# Shaping a minibinder for an HNH domain-containing protein

Our target, from a Caulobacteraceae bacterium, is this HNH domain-containing protein sequence: MSNKQRIVKALREQVWLTWMGKVYEAKCQTRWCKNIISVTNFQCGHNIPESKGGATTLGNLVPICNSCNASMSNTYTFDQWNKLHAPQDFRCCTLQ

Our starting minibinder has 63 residues: SLRRLERIYRRVRRKYPEFSRDPHISMFFRRIRRLLRGEVDALTEERILILIDIIERIAKSLQ

Co-folded model of the target and the binder:
């Protein structure tokens, strides 16, 4: 395993531990989202998108579900995404 | 440095009183309190400071 892969794995673990603590499952960190994520199944979303110069660092990463990460894409910062009210036509995906 | 972290924590908690009852933000405050009760080394201090930054960013975005 390359050094780059080891650094990414360690950073990913630190994101979970900082935001969630020593738990195996928690809610997606998008405030209005009800999906459950786990220490082995979550996405490191960028607050400032990588395409817009966002760093891949602990301070710019947030643990979210696949649906939020895909919908946020490069369109929103996490701060913008997080303050949206869940629109009537938007639904968070379930883990099922 | 523990006293400094405690002062920063208290200042942030007072700055956003409307969010002290918010279940999402209150979890981060509880996480910080748990870390402050343990041994605070350099790694723990970094995690506390990042949690404080997360709280401030979320609180600002919700105002």
């Amino acid at each position: 395993m390359s050094n780059k892969q080891r650094i990414v794995k360690a950073l990913r673990e630190q994101v979970w531990l900082t935001w969630m603590g020593k738990v195996y499952e928690a809610k997606c960190q998008t405030r209005w989202c009800k999906n459950i994520i786990s220490v082995t199944n979550f996405q490191c979303g960028h607050n400032i998108p990588e395409s817009k110069g966002g760093a891949t660092t602990l301070g710019n990463l947030v643990p979210i579900c696949n649906s939020c990460n895909a919908s946020m894409s490069n369109t929103y910062t996490f701060d913008q995404w997080n303050k949206l009210h869940a629109p009537q036509d938007f639904r968070c995906c379930t883990l099922q | 440095s523990l006293r400094r972290l405690e002062r920063i924590y208290r200042r942030v908690r007072r700055k956003y009183p409307e969010f002290s009852r918010d279940p999402h933000i209150s979890m981060f405050f509880r996480r910080i309190r748990r870390l402050l009760r343990g041994e605070v080394d350099a790694l723990t201090e970094e995690r506390i400071l990042i949690l404080i930054d997360i709280i401030e960013r979320i609180a600002k975005s919700l105002q």

Let's get our bearings. The target's site includes helical residues T18, W19 and L58, loop residues Q29 and R31, and the charged helical residues D79 and K83. The binder faces it with helices 2 and 3 and a loop. All structures and binding effects here are computed, so experiments might tell another story. Each variant is made from, and compared with, the best design so far, the incumbent.

## 1. R57->K

We begin in binder helix 3 with R57->K, which ranks far lower. The arginine forms a salt bridge with target D79, whereas the lysine variant cannot be placed reliably. Both are positive, so arginine's reach or its broad guanidinium group probably matters.

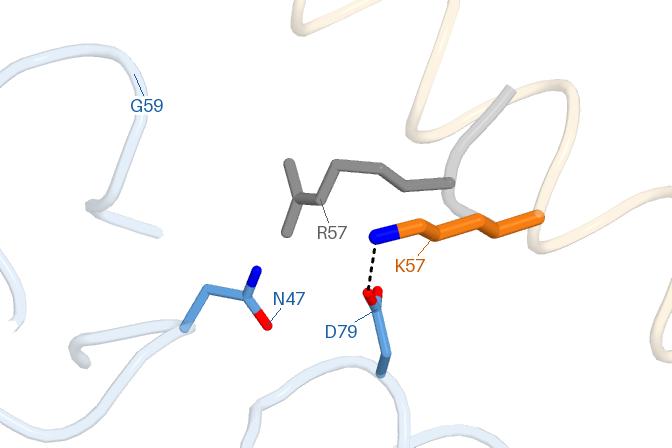
R57->K near target N47, G59 and D79, with the old side chain gray, the new one orange and target residues blue. The close-ups each come from a single predicted structure, whose polar contacts are dashed; the text goes by what most predictions agree on, which may be fewer bonds.

## 2. L62->K

With L62->K, near the end of helix 3, predicted affinity falls. Leucine rests against target R31; with lysine, the binding arrangement is uncertain. Two neighboring positive charges may repel.

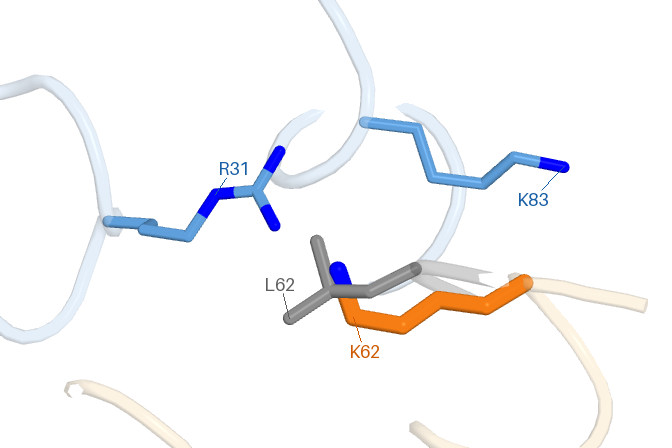
L62->K beside target R31 and K83.

## 3. I54->R

I54->R, also in helix 3, is predicted to boost binding. Isoleucine lies against target W19. Arginine keeps that contact, reaches target F78 and forms a salt bridge with D79, plausibly because its long stem suits the aromatics and its tip suits the acid. Elsewhere, binder H24 gains a hydrogen bond to target R31, and binder R47 to target T18. This variant becomes the incumbent.

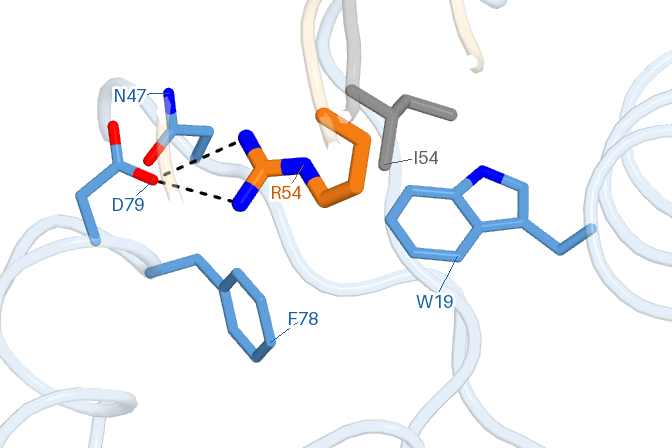
I54->R with target W19, N47, F78 and D79.

## 4. I50->W

One turn back along the helix, I50->W ranks far lower. Isoleucine nestles against target T18, L58 and G59, but the tryptophan variant finds no dependable fit. Its large ring system may be too bulky here.

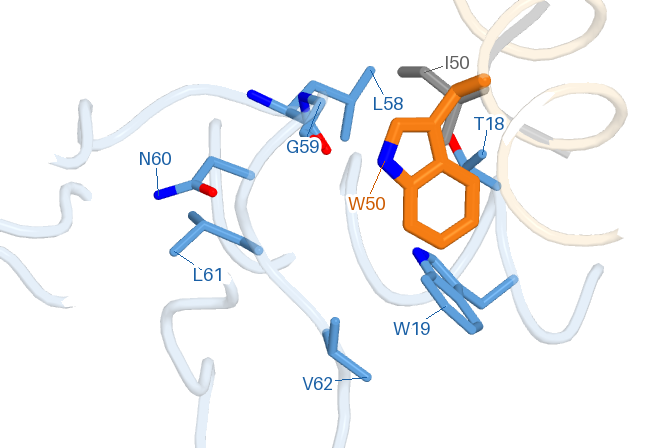
I50->W, overlaid on the earlier pose, near target T18, W19, L58 and G59.

## 5. D22->Q

Moving to the binder's loop, D22->Q is predicted to diminish binding. Aspartate forms a salt bridge with target R31, and with glutamine the complex is poorly defined. A neutral amide can hydrogen-bond, but probably cannot replace that charge attraction.

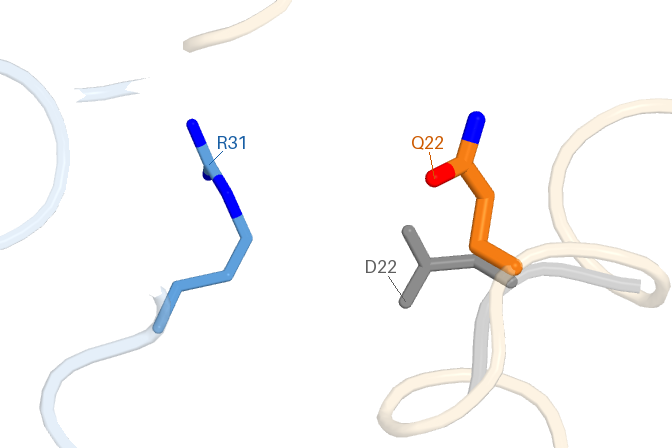
D22->Q beside target R31.

## 6. F28->V

F28->V, in helix 2, leaves the ranking about level, so the incumbent stays. Phenylalanine sits against target W19, while valine only grazes W19 and Q29.

Notice what shifts around it. Binder H24 meets target Q29, binder R31 hydrogen-bonds to the target's T18 backbone, and binder R47 to target Q14. Meanwhile, target R31 loses its hydrogen bond with binder H24 and its contact with binder I58. These gains and losses may cancel.

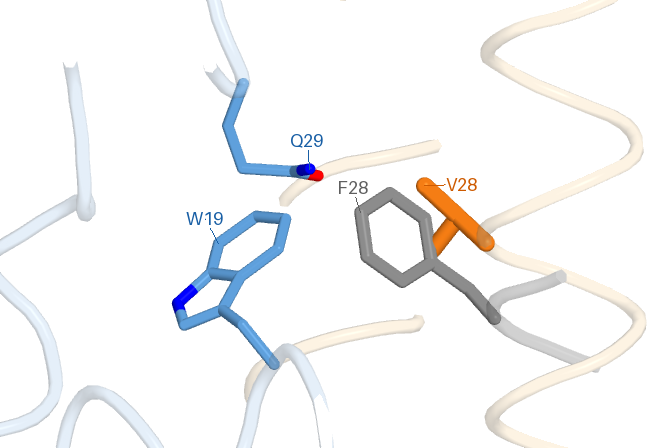
F28->V near target W19 and Q29.

## 7. R47->V

Predicted affinity falls sharply with R47->V in helix 3. Arginine both touches and hydrogen-bonds to target T18, while the valine variant has no trustworthy placement. A short, nonpolar side chain cannot supply that bond, which may explain the drop.

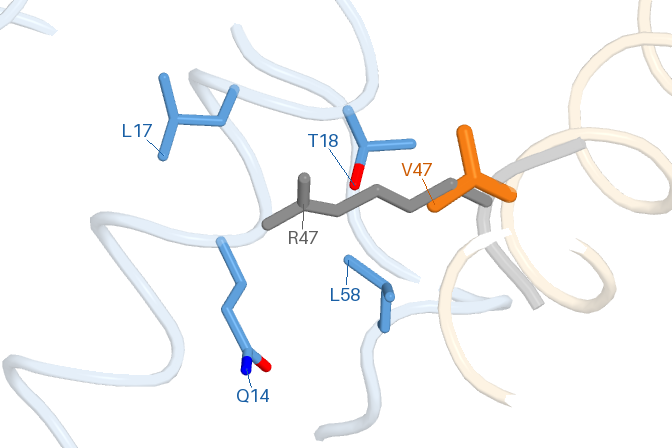
R47->V with target Q14, L17, T18 and L58.

## 8. R31->T

Now take the binder's own R31, in helix 2: R31->T ranks far lower. Arginine lies along target W19 and M20 and hydrogen-bonds to the W19 backbone. Threonine leaves the docking unresolved, perhaps because it is too short to reach.

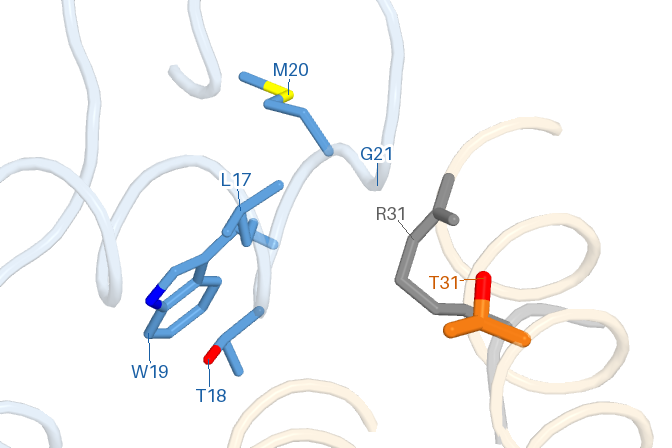
Binder R31->T beside target L17 through G21.

## 9. E46->R

With E46->R in helix 3, predicted affinity rises, and we carry the substitution forward alongside R54. Glutamate and arginine both rest on target L58. The charge reverses, but the contacts themselves do not explain the gain.

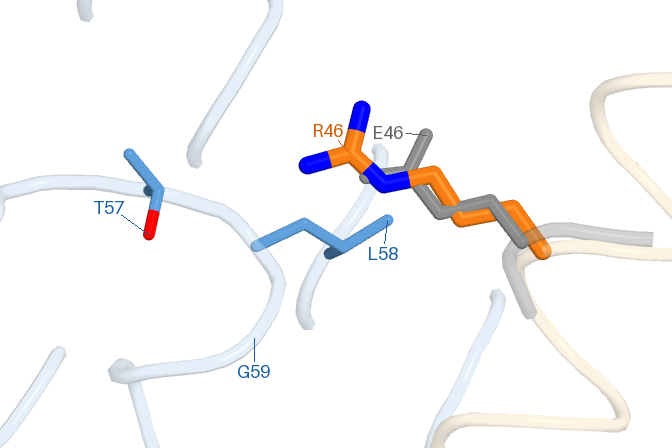
E46->R near target T57, L58 and G59.

## 10. F28->H

Back in helix 2, F28->H ranks lower. Histidine contacts target W19 just as phenylalanine does. Since valine is tolerated in the earlier incumbent, nonpolar character may count for more here than having a ring.

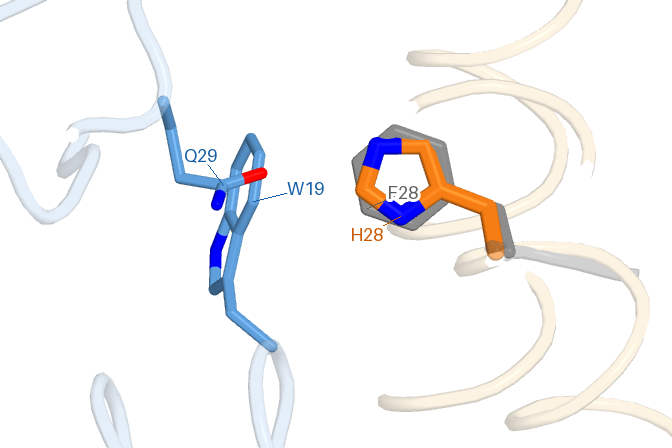
F28->H beside target W19 and Q29.

## 11. R31->Y

Binder R31->Y is predicted to diminish binding greatly. In this incumbent, arginine lies against target W19 and M20 and hydrogen-bonds to their backbones. Tyrosine yields no convincing complex. Taken with threonine, this suggests a need for a long, flexible hydrogen-bond donor.

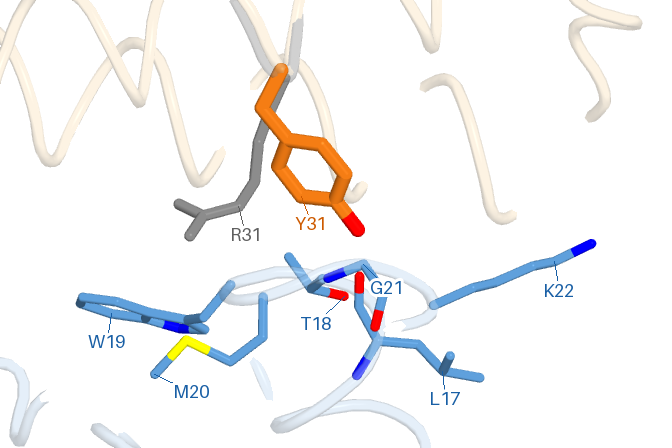
Binder R31->Y, overlaid on the earlier pose, with target L17 through K22.

## 12. L62->F

Returning to the end of helix 3, L62->F ranks lower. Both side chains lean on target R31, so the contacts offer no clear reason. Leucine outranks both a charged and an aromatic replacement, possibly because its shape fits better.

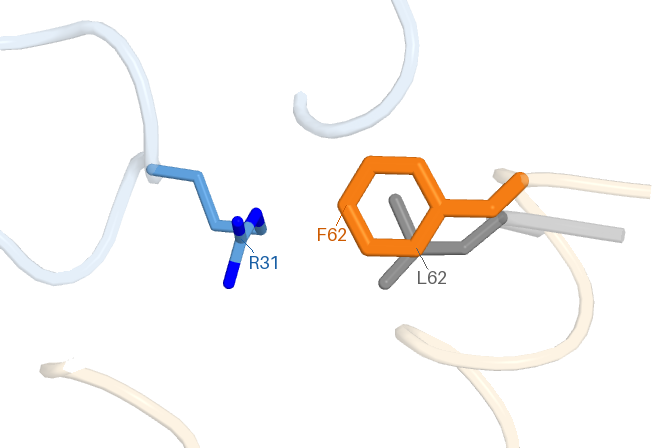
L62->F next to target R31.

## 13. D22->Q

We meet D22->Q again, now with binder R46 present, and predicted affinity falls steeply. Aspartate still pairs with target R31, and glutamine again leaves the binder's position in doubt. Losses in both backgrounds support a role for the negative charge.

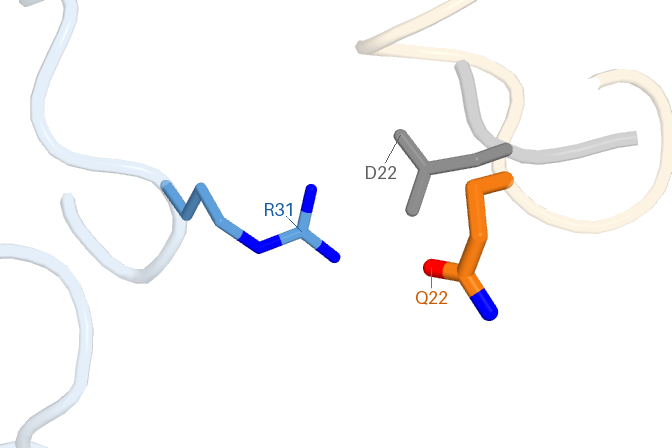
D22->Q, overlaid on the earlier pose, beside target R31.

## 14. I50->T

I50->T ranks far below the incumbent. Isoleucine's fit against target T18, L58 and G59 gives way to an uncertain arrangement. Threonine is similarly branched, but smaller and polar. Recalling tryptophan, we can infer that this spot prefers a medium-sized hydrophobic residue.

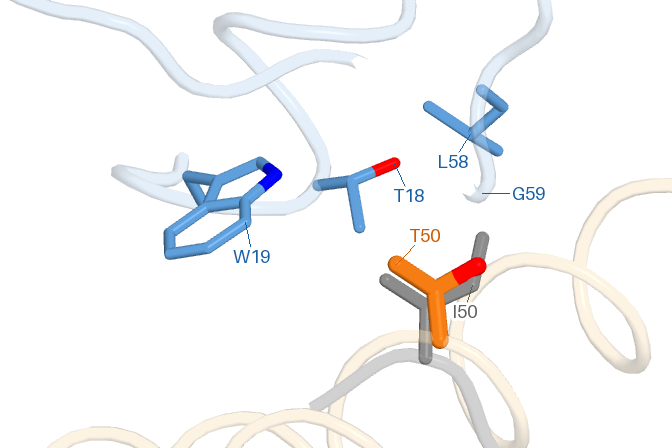
I50->T with target T18, W19, L58 and G59.

## 15. S61->R

S61->R, late in helix 3, brings a large fall in predicted affinity. Serine sits against target K83, while the arginine variant cannot be positioned with confidence. A long, positive side chain may crowd or repel that lysine.

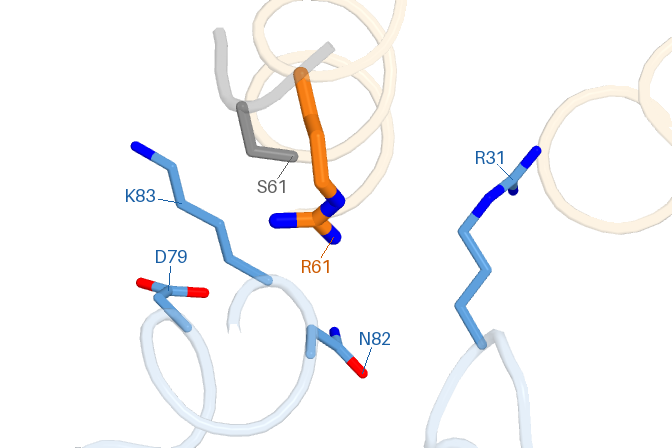
S61->R near target R31, D79, N82 and K83.

## 16. H24->Q

H24->Q, in helix 2, ranks far higher and becomes the incumbent. By this point, histidine simply rests against target R31. Glutamine hydrogen-bonds to that arginine and to both the backbone and side chain of target Q29. Its flexible amide can donate and accept, which likely suits this polar loop enough to outweigh binder L62 losing contact with target R31.

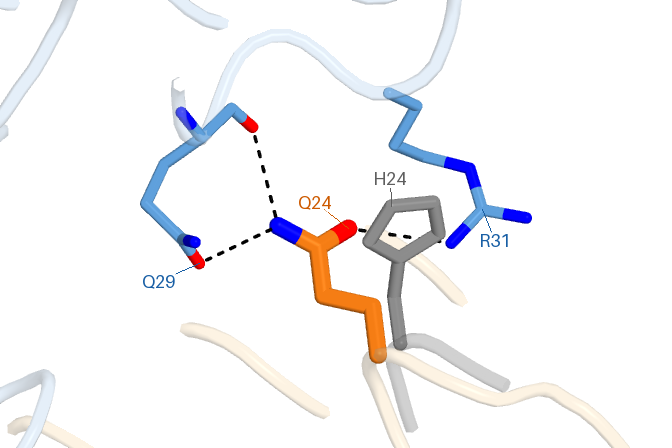
H24->Q beside target Q29 and R31.

## What this target wants

The best design overall carries I54->R, E46->R and H24->Q. It ranks far higher than the start, and its interface is predicted with confidence.

Here is its sequence: SLRRLERIYRRVRRKYPEFSRDPQISMFFRRIRRLLRGEVDALTERRILILIDRIERIAKSLQ

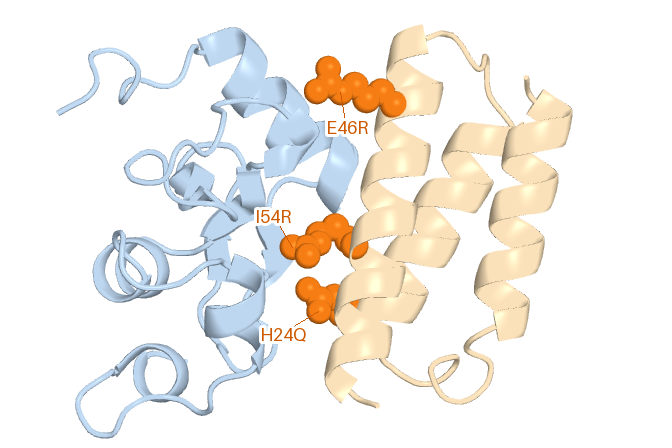
The final complex, with the target pale blue, the binder pale orange and side chains changed from the start as orange spheres.

The predictions favor a nonpolar center: binder I50 against target T18, L58 and G59, binder L51 against T18, and a hydrophobic residue at binder position 28 by target W19.

Around it, they favor binder arginines: R54 and R57 for target D79, R47 for target T18, and R31 for the target backbone around L17 to M20. Binder R46 is also preferred, for reasons that remain unclear. Facing the target's Q29 and R31, they favor glutamine at binder position 24 and a negative charge at 22.

What should we avoid? The predictions disfavor a bulky or polar residue at binder position 50, histidine at 28, neutralizing 22, arginine at 61, and lysine or phenylalanine at 62. They also penalize every tested replacement of binder R31, R47 and R57, even lysine at 57, which keeps the charge.